User: How can a small protein grip a site that combines an exposed strand edge, which needs hydrogen-bond partners, with aromatic and aliphatic side chains bordered by acidic ones? The target is the bacterial acyl-CoA thioester hydrolase YbgC.

Target sequence: MATFEFPVRVRYHEVDAQGVVFNAWYLAWFDEAMTEFLEHRELTYRAMLDAGYDVQLVHTELDWRAGVGWGEDVVVAVSTARIGRTSFALDFEVRALDEAGNRIVTCDCRTVYVVIAVDGSGKQEVPPLIRNALGEPQPLRAG

Starting 64-residue minibinder: SNKKIIEAMMAYIYASGLPDKLGSIILDVADKQPEFEEFLEKYGDEKNPPKLGEKFKEFIEENQ

Advisor: The binder pairs its strand with target residues V58 to W64, rests its first helix against target A24, L27 and L57, and runs a loop past target F22 and N23. All structures and binding effects here are computed, not measured. Each round is compared with the parent, the best design so far.

User: What do S24R and D28Y do in the binder's strand?

Advisor: The variant scores far below the parent and is dropped. S24 hydrogen-bonds to target D63 in the parent, while D28 grazes target V58 and H59. The variant has no reliable pose, so neither bulky replacement can be singled out.

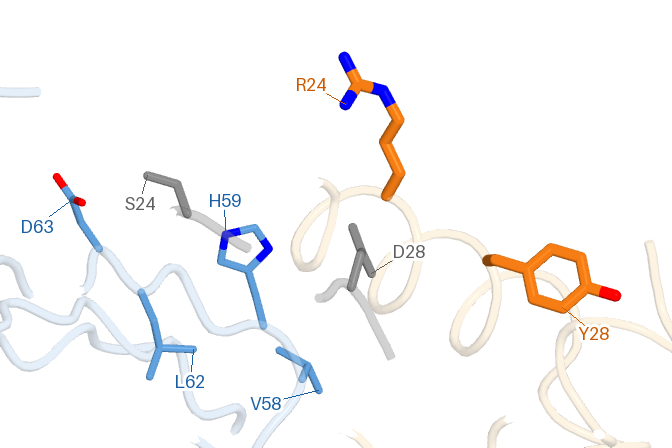
S24R and D28Y overlaid on the parent's pose near target H59 and D63, with old side chains gray, new ones orange and target residues blue. Here and below, any dashes link polar atoms that lie close in one sampled model; some don't hold up in repeat predictions, and the text doesn't count them.

User: What about K21A in the loop and L27I in the strand?

Advisor: This pair is predicted to bind better, and both carry forward. Position 21 keeps its backbone hydrogen bond to target N23. Position 27 keeps its pairing with target T60 and now also packs against it. Beta-branched isoleucine suits strands, which may contribute.

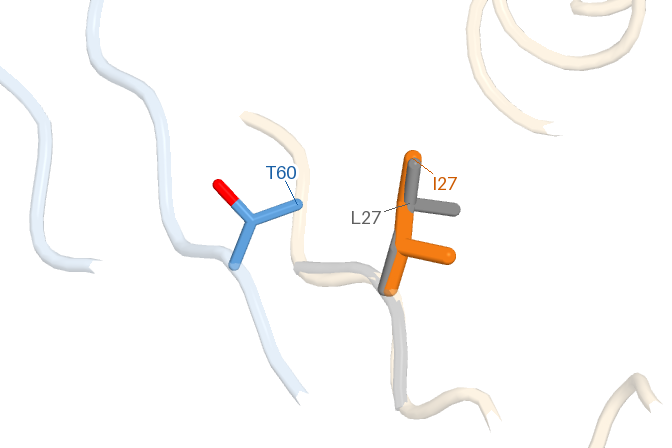
L27I beside target T60.

User: And G23R just before the strand, with I25W within it?

Advisor: Predicted binding is far worse, so the parent stays. G23 and I25 pair with the backbone of target W64 and L62, and I25 nestles against both. The variant cannot be placed with confidence; the larger side chains may crowd this junction.

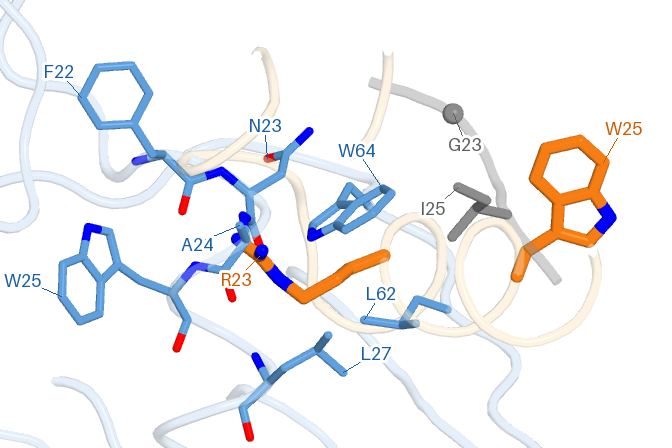
G23R and I25W overlaid on the parent's pose near target N23, L62 and W64.

User: How do I26T in the strand and D31G in the following loop fare?

Advisor: They score above the parent and are kept. Threonine lies against target E61 as isoleucine does, perhaps offering that acid a more polar neighbour. Binder position 31 has no lasting contact either way. Elsewhere, binder L18 gains contact with target W64 as I13 loses it, leaving the cause uncertain.

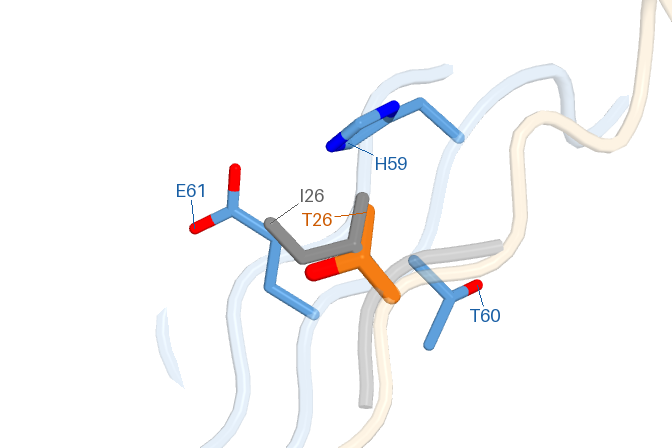
I26T beside target H59, T60 and E61.

User: What happens with P19S and D20N in the loop before the strand?

Advisor: The result scores about level with the parent, and neither is retained. Position 19 still bonds to target N23 through its backbone. Asparagine replaces a like-charge encounter with target D16 by a hydrogen bond, but loses packing against target F22. These effects may offset each other.

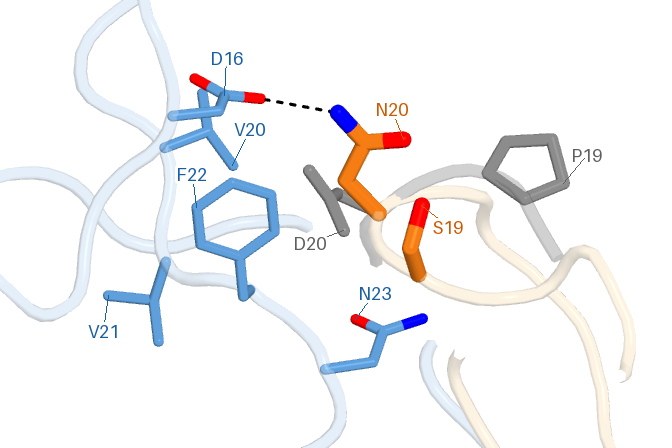
P19S and D20N near target D16, F22 and N23.

User: What does F36L do in the second helix?

Advisor: It is predicted to bind better and becomes the parent. Phenylalanine has no persistent target contact, and leucine only brushes target Q56. The benefit may be indirect: binder D28 gains a hydrogen bond to target H59, and Y14 one to target W25, although some packing is lost elsewhere.

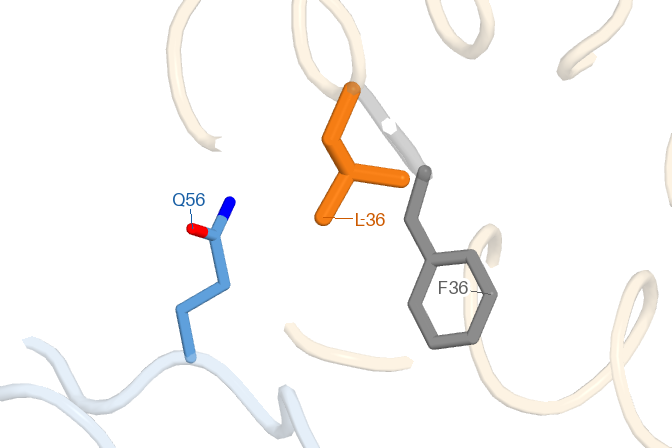
F36L near target Q56, with the old binder overlaid on the new pose.

User: And I13M in the first helix, together with L36D?

Advisor: This round scores far below the parent and is discarded. I13 sits against target N23, A24 and L27, and L36 skims target Q56, but the variant has no dependable pose. Either reshaping that helix contact or charging position 36 could be responsible.

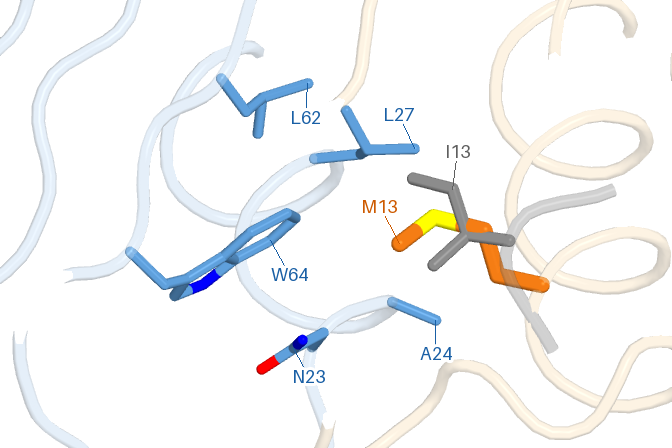
I13M among target N23, A24, L27 and W64.

User: What about L36G alone?

Advisor: It is predicted to bind far worse, so leucine stays. The light touch on target Q56 disappears, as does binder Q33's hydrogen bond to it. Glycine offers little packing and favors flexibility, so it may destabilize the second helix.

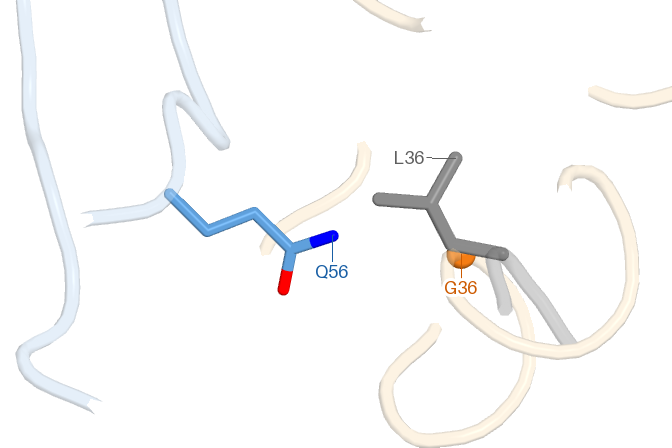
L36G near target Q56.

User: How does D28L fare in the strand?

Advisor: It scores below the parent and is not kept. Leucine still lies against target H59 but cannot make aspartate's hydrogen bond, suggesting that this histidine prefers a polar partner. Binder Q33 also loses its bond to target Q56.

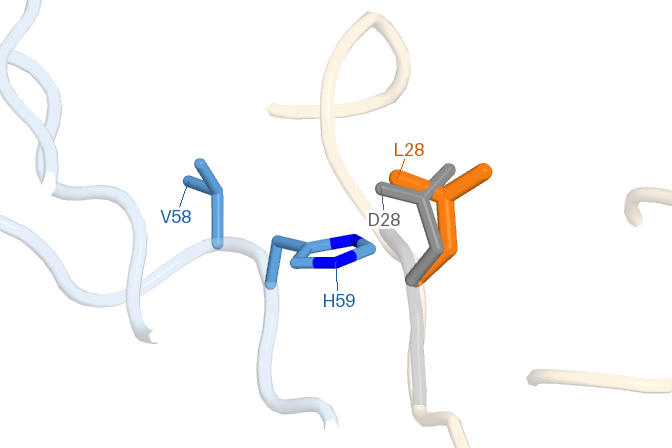
D28L beside target V58 and H59.

User: What follows from M10V in the first helix and I25M in the strand?

Advisor: Predicted binding is about unchanged, and the parent stands. M10 spans target A24, W25, L27 and A28, whereas valine reaches only the first. M25 preserves the pairing with target L62 and packing against target W64. New contacts from binder I13 and P19 may compensate for valine's shorter reach.

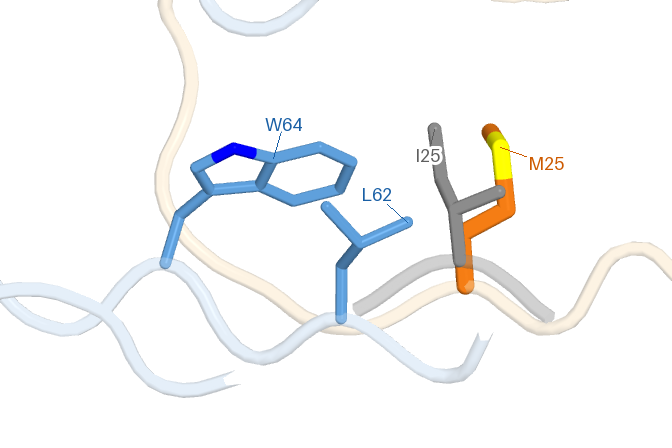
I25M beside target L62 and W64.

User: And S1Y at the amino terminus, with Q33D in the second helix?

Advisor: Together they score far below the parent and are dropped. Position 1 trades a backbone hydrogen bond to target D54 for a glancing contact. Position 33 loses its bond to target Q56 and its packing against target V114, perhaps because aspartate is shorter. Either loss could matter.

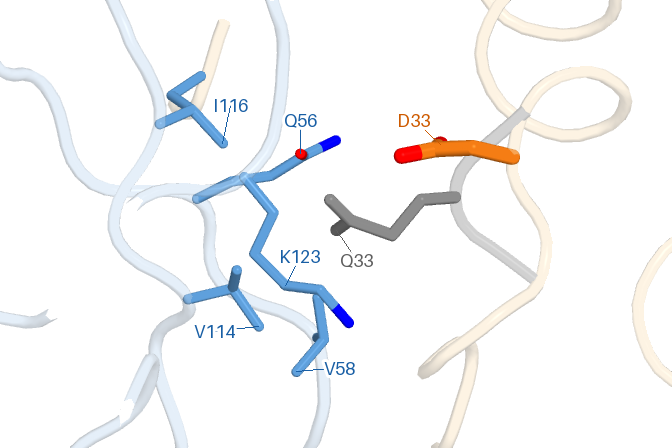
Q33D near target Q56, V58 and V114.

User: What about L22F in the loop, combined with D28Y?

Advisor: The combination is predicted to bind far worse and is set aside. Either residue at 22 only grazes target W64. Tyrosine at 28, like leucine, touches target H59 without the hydrogen bond. That fits a preference for aspartate, though L22F may contribute.

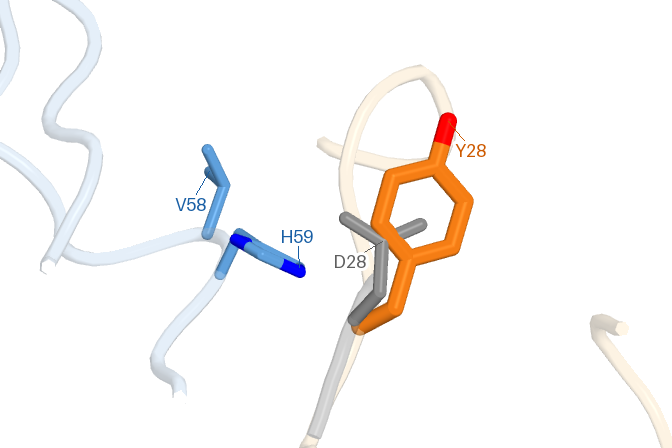
D28Y beside target V58 and H59.

User: How does D20N do alongside I60L in the third helix?

Advisor: This variant scores above the parent and replaces it. Asparagine removes the like charge near target D16, hydrogen-bonds to it and to target N23's backbone, and this time keeps contact with target F22. Binder position 60 makes no stable target contact before or after, but D20N is never tested alone, so the credit cannot be divided. Binder Q33's bond to target Q56 is lost here too, suggesting it is dispensable.

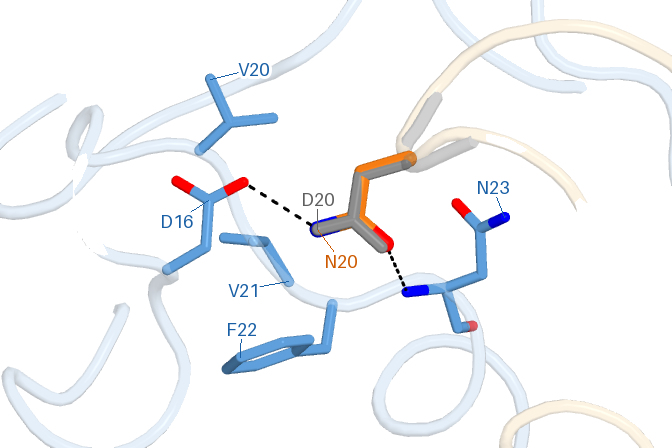
D20N near target D16, F22 and N23.

User: What do I5W and Y14W do in the first helix?

Advisor: They are predicted to bind worse and are not retained. W5 turns a faint touch on target L57 into packing against target Q56 and L57, while W14 reaches beyond target F22 to target A24 and W25. However, binder N2 loses its bond to target V55's backbone, so the added bulk may displace the helix.

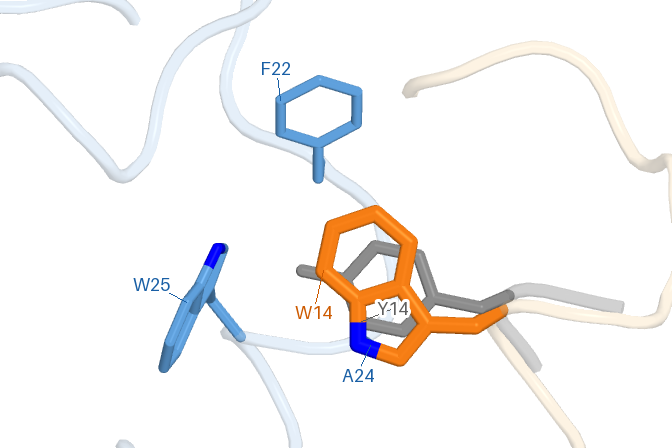
Y14W beside target F22, A24 and W25.

User: And S1K with G23L?

Advisor: These score far below the parent, which stays. Position 1 remains marginal near target D54, and L23 keeps the backbone pairing with target W64, so local contacts explain little. Binder N2 again loses its bond to target V55. Glycine may permit a backbone shape that leucine and arginine resist, though neither is tested alone.

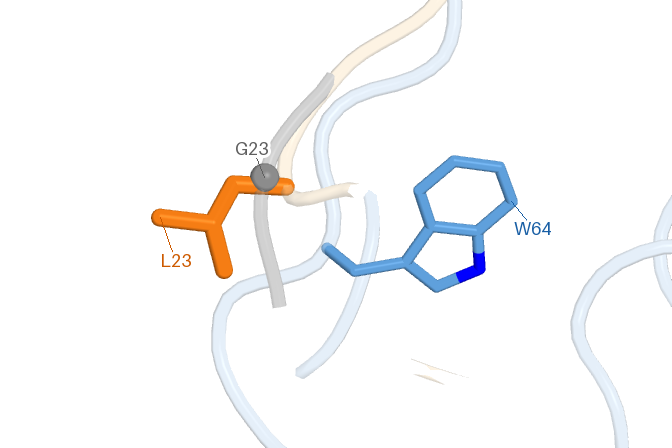
G23L beside target W64.

User: What happens with I6M in the first helix and N20E in the loop?

Advisor: Predicted binding is worse, and both are dropped. Position 6 stays against target D31 but exchanges target L57 for target L27. Glutamate retains the contacts with target F22 and N23 but loses the bond to target D16, and its negative charge may be unwelcome there.

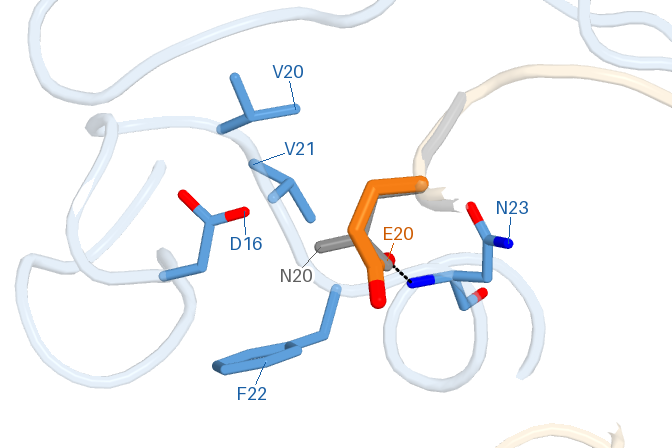
N20E near target D16, F22 and N23.

User: Which design is best overall?

Advisor: The one carrying D20N, K21A, I26T, L27I, D31G, F36L and I60L. It scores far above the start, with a confidently predicted interface.

Final sequence: SNKKIIEAMMAYIYASGLPNALGSITIDVAGKQPELEEFLEKYGDEKNPPKLGEKFKEFLEENQ

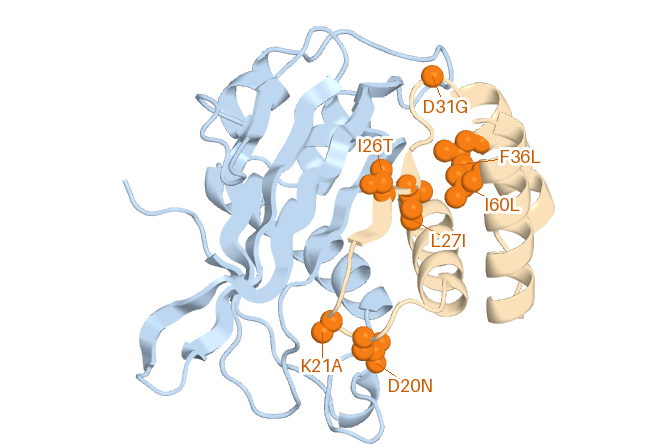
The final complex, with the target pale blue, the binder pale orange and side chains that differ from the start as orange spheres.

User: What does this target want from a binder?

Advisor: The predictions favor backbone pairing from binder G23, I25, I27, V29 and A30 along target V58 to W64. Beta-branched residues suit positions 25 to 27, although methionine appears tolerated at 25, and D28 supplies a hydrogen bond to target H59.

In the first helix, N2 bonds to the backbone of target V55 and L57, while hydrophobic I6, M9, M10, I13 and Y14 cover the patch around target F22, A24, L27 and L57. Neutral asparagine at binder position 20 appears to suit target D16, and leucine is favored at 36 despite scant contact.

The predictions disfavor glycine at 36 and leucine at 28. Less certainly, because the evidence comes from paired substitutions, they argue against large residues at 23, acids at 20 or 33, and added tryptophans at 5, 14 or 25.